A nanobody against the helical face of an HPt domain

The surface that this nanobody covers is built from helices, with greasy leucine, alanine and phenylalanine side chains lying among serines, a histidine and charged groups. It belongs to an HPt domain-containing protein from Kordiimonas sediminis. All structures and binding effects described here are computed, not measured.

Target sequence: MLDLRQSATVQQLISDVGEDAFLMLSEALIAEIQNAQQSLPRYLADKDWHMLEVDAHAMKSAARSFGAEALADACLDLEKYGQSSGTDGDAKAILNTFDTAAVETLNAIKKL

Starting nanobody: EVQLVESGGGLVQAGGSLRLSCVASGITDDGYIMAWYRQPPGNERDWVATILGENTVYADSVKGRFTVSRDNAKNTLYLQMNSLEPEDTATYYCWDIDNQIWGQGTLVTVSS

The two are predicted to dock like this:
Amino acid sequence: MLDLRQSATVQQLISDVGEDAFLMLSEALIAEIQNAQQSLPRYLADKDWHMLEVDAHAMKSAARSFGAEALADACLDLEKYGQSSGTDGDAKAILNTFDTAAVETLNAIKKL
Amino acid sequence: EVQLVESGGGLVQAGGSLRLSCVASGITDDGYIMAWYRQPPGNERDWVATILGENTVYADSVKGRFTVSRDNAKNTLYLQMNSLEPEDTATYYCWDIDNQIWGQGTLVTVSS
Repeated sequence: MLDLRQSATVQQLISDVGEDAFLMLSEALIAEIQNAQQSLPRYLADKDWHMLEVDAHAMKSAARSFGAEALADACLDLEKYGQSSGTDGDAKAILNTFDTAAVETLNAIKKL
Repeated sequence: EVQLVESGGGLVQAGGSLRLSCVASGITDDGYIMAWYRQPPGNERDWVATILGENTVYADSVKGRFTVSRDNAKNTLYLQMNSLEPEDTATYYCWDIDNQIWGQGTLVTVSS
């Protein structure tokens, strides 16, 4: 089970900003993930490779900052898929992995 | 090598304004989460504000007076500080969570 408070990155973030600010930032991350859950599949279906790459890159960076490694890895694969204009990988498998990691990360944030 | 350089600090009278800049070298928008911190003389470093994607979060002491923004074309993070008070006197640092890098700081002195 993913536990974000065990991440060294999150522990440092809490130390720097305090618990209240950390929780506000985690709520912002929920919104980013929920937006990505709708937008990334849409960009992929529309073959909007530029927006797929841009938004997957942003979600990867946000996930990494909160120690959500599985989500960050899935977003990297989506980013690479967009960079290749839809030729580097299996779109359905990548999107399924992203969806699973996004749900896992959302559940972990709600347990903060 | 990735480096952050803050600038824009100086001496300003209470009620005045300053705009701080943080220029990233060797980074091409990998710093999705960036933050401003400050260290008052003789005190610990305090969190000021964070930007995550389109979301900004501020410490209570600066809400309504400070605004964070960024210009991705210039790899620059900004802190617009208005209605400055003597209590805002500090060395201001930018922080890149993804690369875990601090800048060297820029001193802001607010005189009464």

Residues are numbered sequentially along each chain, not by an antibody scheme. At the outset, the binder's CDR1 loop meets target His57 and Phe66, CDR2 reaches Met24, Leu25 and Glu32, and CDR3 hydrogen-bonds to Ser65. Each candidate is made from the working design, the best so far, and compared with it.

The swap L52P, in CDR2, is predicted to weaken binding. Binder Leu52 rests against target Glu32 and Phe66, whereas the proline candidate cannot be placed reliably on the target. Proline's shorter reach and constrained backbone may both contribute, and leucine stays.

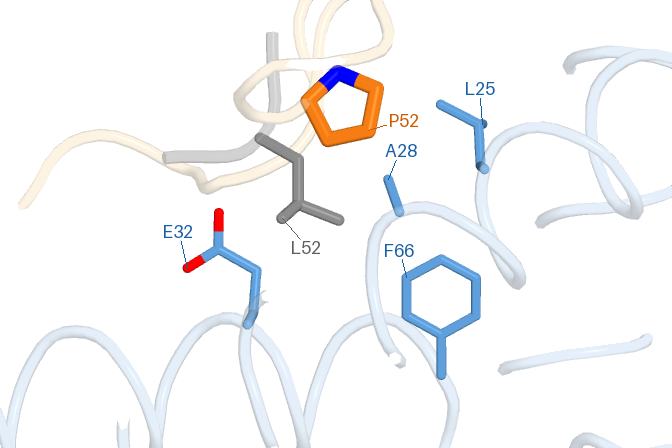
L52P beside target Leu25, Glu32 and Phe66, with the old side chain gray, the new one orange and target residues blue. Here and below, any dashes link polar atoms that lie close in one sampled model; a bond that most other predictions lack is treated as absent in the text.

V57R, also in CDR2, lowers predicted affinity and is dropped. Binder Val57 touches target Met24, and no dependable binding geometry emerges with arginine. A long, charged side chain plausibly suits this nonpolar spot poorly.

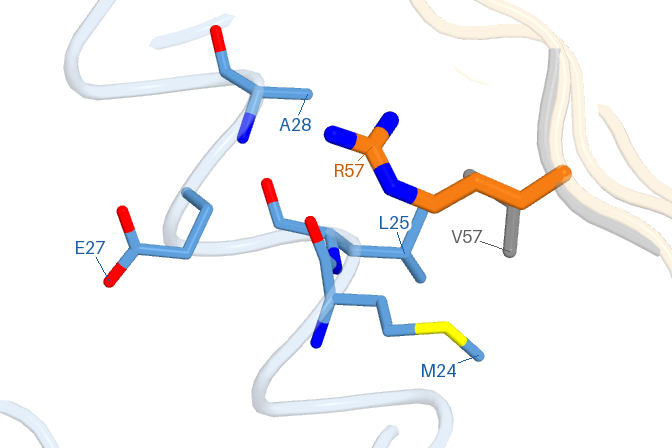
V57R laid onto the earlier design's pose, near target Met24, Leu25, Glu27 and Ala28.

In CDR1, I33W is expected to weaken binding. Binder Ile33 lies against target Phe66, where the much larger indole may lack room, although the candidate's placement is too uncertain to show this. Isoleucine is retained.

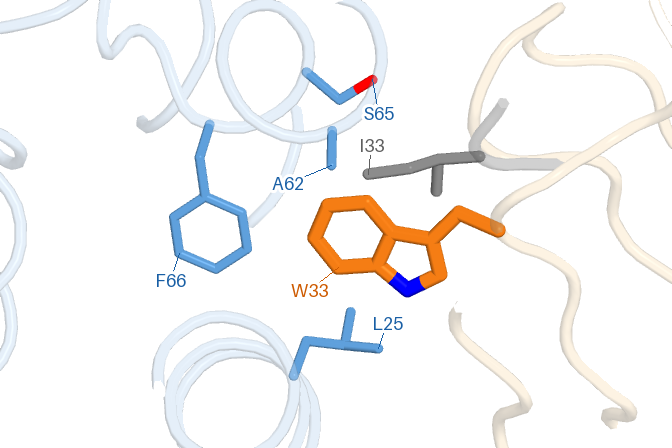
I33W with target Leu25, Ala62, Ser65 and Phe66.

Pairing D29T in CDR1 with V57E weakens computed binding. Binder Asp29 only grazes target His57, while Val57 has its nonpolar contact with Met24. Charge at position 57 may again be unwelcome, but two swaps and no trustworthy complex leave the cause open. Neither is kept.

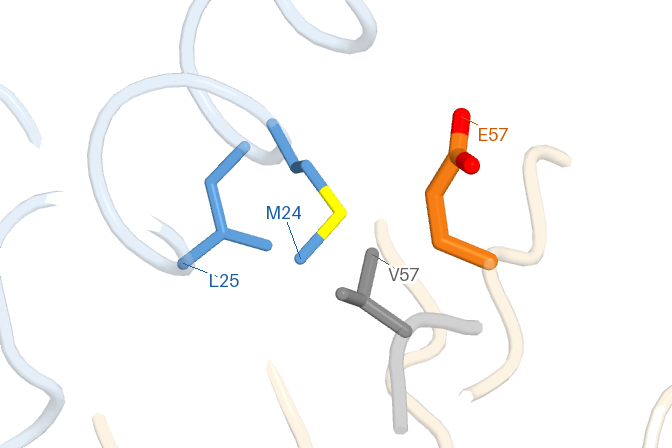
V57E beside target Met24 and Leu25.

The swap L52Y is predicted to strengthen binding. Where leucine meets target Glu32 and Phe66, tyrosine spreads across Leu25, Ala28, Leu29, Ala62 and Phe66, suggesting that its broad ring fills a hydrophobic patch between helices. The whole nanobody shifts, and its framework residues Tyr37 and Trp47 trade contacts with target Val17 and Ala21 for ones with Asp16. This candidate becomes the working design.

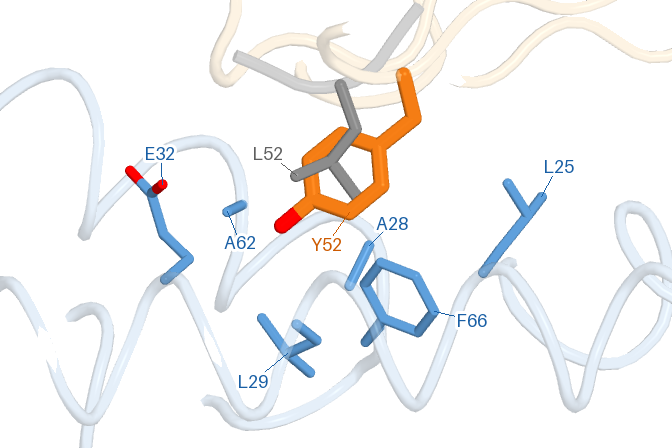
L52Y among target Leu25, Ala28, Leu29, Glu32, Ala62 and Phe66.

Together, D29L and I33T greatly weaken predicted binding and are discarded. In the working design, binder Asp29 touches target Ala58, and Ile33 covers Ser65 and Phe66; the candidate has no reliable placement. Small, polar threonine may be a poor partner for phenylalanine, though its effect cannot be separated from the leucine's.

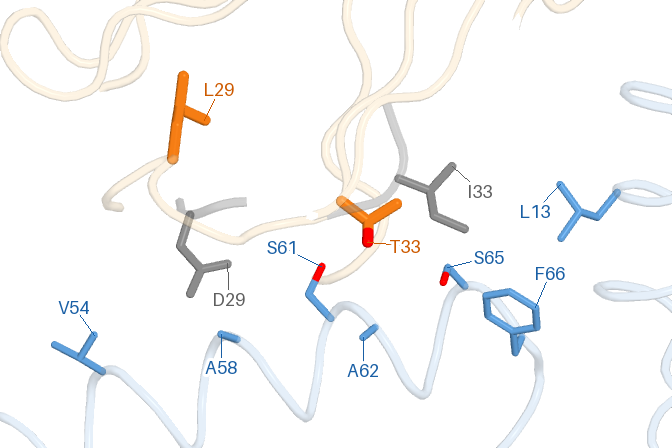
I33T and D29L with target Ala58, Ser65, Phe66 and their neighbours.

With D98A, in CDR3, modelled binding strengthens. Binder Asp98 forms a hydrogen bond to target Ser61 and a salt bridge to Arg64, while alanine simply sits against Ser61. These contacts do not explain the gain; perhaps stripping water from the carboxylate costs more than its bonds repay. Ala98 is carried forward.

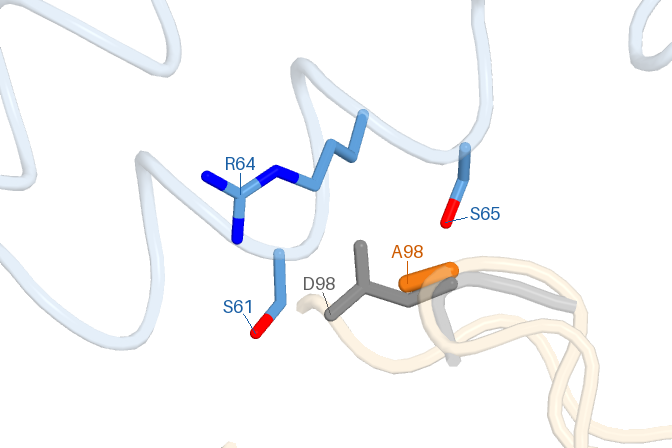
D98A beside target Ser61, Arg64 and Ser65.

A candidate carrying D29T and V57Y is predicted to bind much more weakly. Binder Val57 by now nestles against target Val17 and Ala21, but tyrosine finds no lasting partner, and position 29 exchanges target Ala58 for a glancing touch on Asp55. The nanobody moves, taking its Ile27 off target His57 and its Tyr52 off Leu29. The ring may be too bulky for valine's place, and both swaps are rejected.

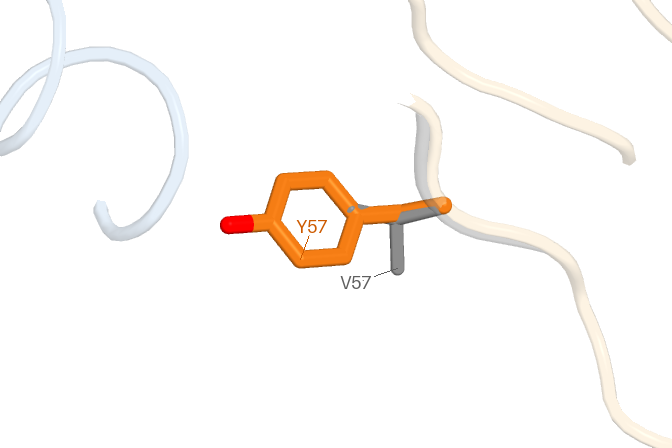
V57Y, with the old binder laid onto the new pose and no target residue near enough to draw.

Combining D29N and Y32F in CDR1 strengthens predicted binding. Binder Tyr32 contacts target Ser61, and phenylalanine, lacking the hydroxyl, lies against His57 as well. Asn29 only skims target Val54 and Ala58, where aspartate leans on Ala58, and binder Ile27 lets go of His57. Either the new ring contact or the removal of a charge could be responsible, and both swaps join the working design.

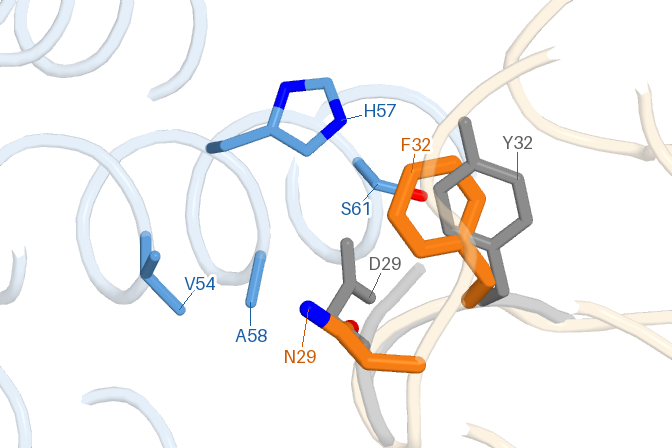
Y32F and D29N near target Val54, His57, Ala58 and Ser61.

In CDR3, I97F is computed to weaken binding. Binder Ile97 touches only target Ser65, and phenylalanine adds Thr9, Gln12 and Leu13. Across the interface, however, binder Tyr52 loses target Leu29, Ala62 and a hydrogen bond to Glu32. The added coverage seems to come at that tyrosine's expense, and the candidate is set aside.

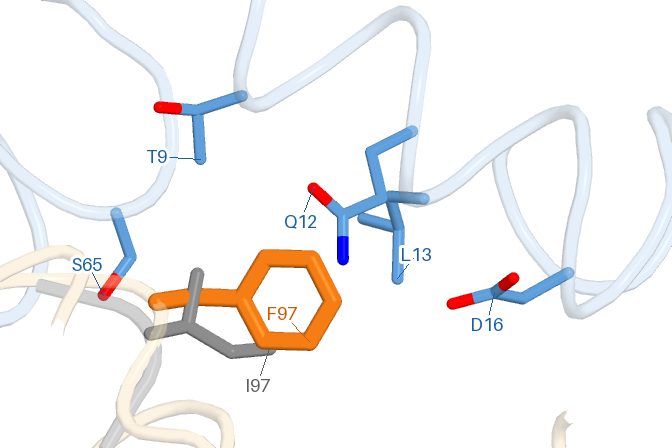
I97F among target Thr9, Gln12, Leu13, Asp16 and Ser65.

When T28H in CDR1 accompanies I97F, binding is predicted to strengthen. Binder Phe97 extends from target Ser65 to Gln12 and Leu13, this time with Tyr52 undisturbed. Binder Ile27 regains target His57, Ile33 reaches Leu13, and Tyr37 hydrogen-bonds to Gln12. Comparison with I97F alone shows that T28H makes the difference, yet neither threonine nor histidine holds on to the target, so the effect is presumably indirect, perhaps through loop shape. Both swaps are adopted.

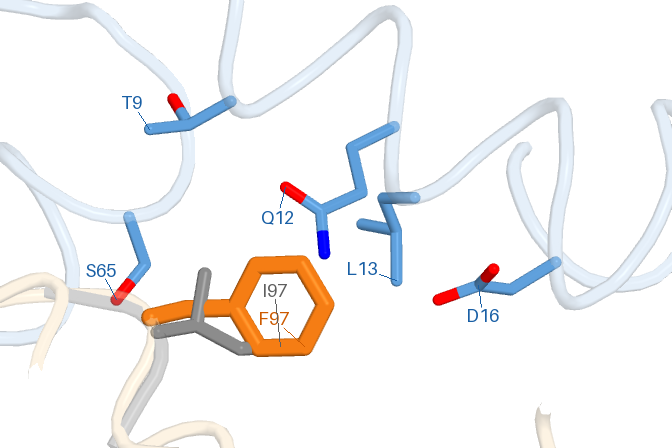
I97F in the candidate that also carries T28H, near target Gln12, Leu13 and Ser65.

The reversions F32Y and Y52L sharply reduce expected affinity. Binder Tyr32 keeps target Ser61 but not His57, and Leu52 retains only Leu25 and Phe66. Leucine cannot hydrogen-bond to target Glu32 and probably underfills the patch, though both swaps may share in the loss. The working design stands.

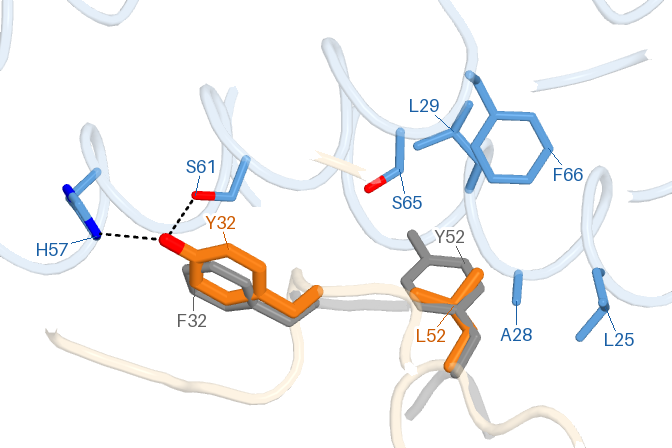
Y52L and F32Y with target Leu25, His57, Ser61, Phe66 and their neighbours.

G31V in CDR1, made together with Y52L, is predicted to weaken binding greatly. The backbone of binder Gly31 hydrogen-bonds to that of target Ala62; valine replaces this bond with contacts on Glu32, Ala58 and Ala62. Binder Leu52 is left with target Phe66 alone. Glycine may permit a close approach that valine obstructs, and neither swap is kept.

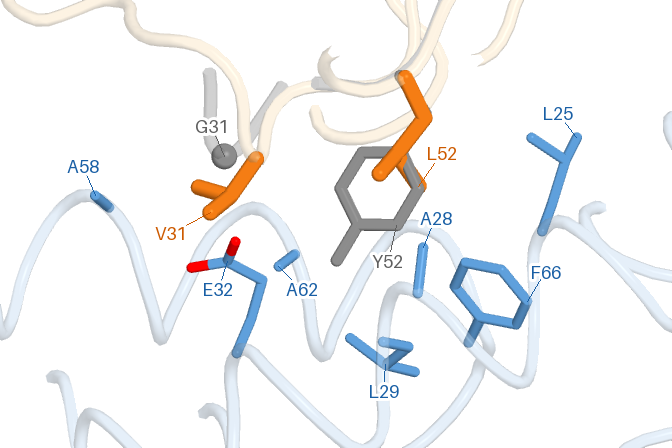
Y52L and G31V near target Glu32, Ala58, Ala62 and Phe66.

Modelled binding weakens with Y52S and V57I. Binder Ser52 reaches only target Leu25 of the tyrosine's patch, and Ile57 holds Val17 but not Ala21. CDR1 also rearranges its contacts, gaining a hydrogen bond from Asp30 to target His57 while losing the one from Gly31. The missing ring is a likely, though not isolated, cause, and the pair is dropped.

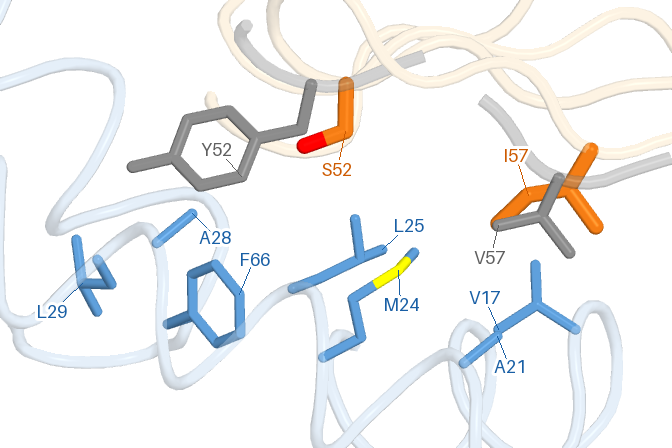
Y52S and V57I beside target Val17, Ala21, Leu25 and Phe66.

For F32L with F97P, the prediction is much weaker binding. Binder Leu32 keeps target Ser61 without His57, and Pro97 gives up Gln12 and Leu13, scarcely reaching Ser65. Hydrogen bonds from binder Gly31, Tyr37 and Ala98 vanish too. Smaller side chains and a proline-stiffened CDR3 could each contribute, and both phenylalanines stay.

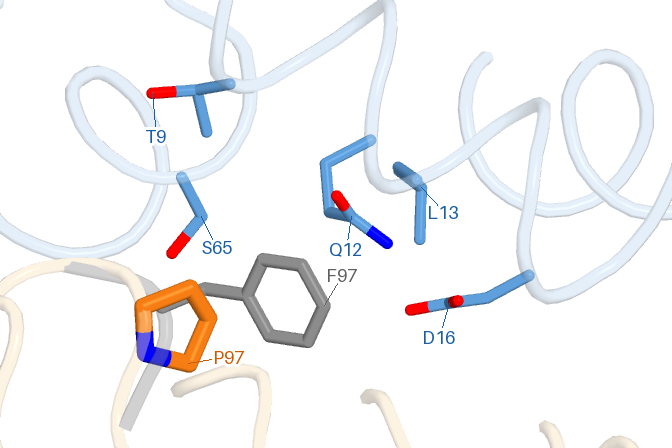
F97P with target Thr9, Gln12, Leu13, Asp16 and Ser65.

Joining F32Y to Y52G is expected to weaken binding, and the working design is unchanged. Binder Gly52 merely brushes target Leu25, while Tyr32 moves from target His57 and Ser61 to Glu32, Ala62, Ser65 and Phe66. The backbone hydrogen bonds of binder Gly31 and Ala98 are lost. Tyr32 appears to occupy some of the vacated space, which may explain why the penalty is milder than with F32Y and Y52L.

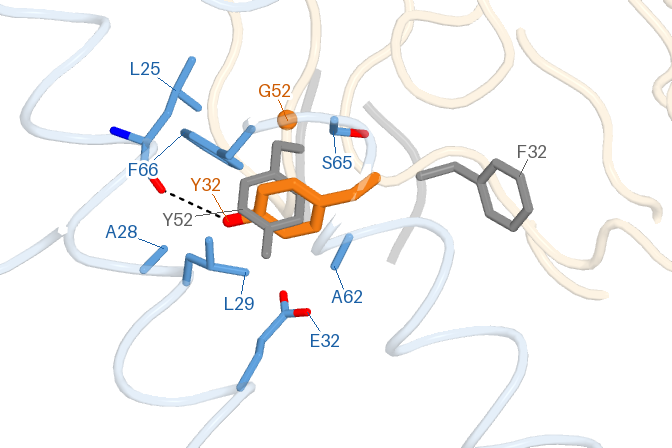
F32Y and Y52G among target Leu25, Glu32, Ala62, Ser65 and Phe66.

The best design overall carries T28H, D29N, Y32F, L52Y, I97F and D98A. It is predicted to bind far more strongly than the starting nanobody, and its interface is modelled with confidence.

Final nanobody: EVQLVESGGGLVQAGGSLRLSCVASGIHNDGFIMAWYRQPPGNERDWVATIYGENTVYADSVKGRFTVSRDNAKNTLYLQMNSLEPEDTATYYCWDFANQIWGQGTLVTVSS

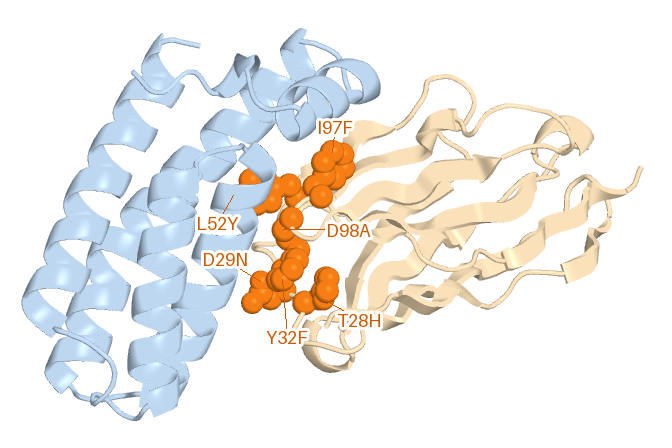
The whole final complex, with the target pale blue, the binder pale orange and side chains that differ from the start as orange spheres.

Against this target, the predictions favor a tyrosine at binder position 52, covering the patch formed by target Leu25, Ala28, Leu29, Ala62 and Phe66 and hydrogen-bonding to Glu32. They prefer alanine to aspartate at binder position 98, beside target Ser61. Binder Phe32 against target His57 and Ser61 is favored in company with Asn29, and Phe97 against target Gln12, Leu13 and Ser65 only in company with His28. Binder Gly31, Ile33 and Val57 supply compact contacts, while framework Tyr37 and Trp47 hold target Asp16.

The same predictions argue against smaller residues at binder position 52, tryptophan at 33 and arginine at 57. On the less direct evidence of paired swaps, they also discourage valine at 31, leucine at 32, threonine at 33, proline at 97 and other large or charged residues at 57. Extra contact appears worthwhile only when Tyr52 stays seated.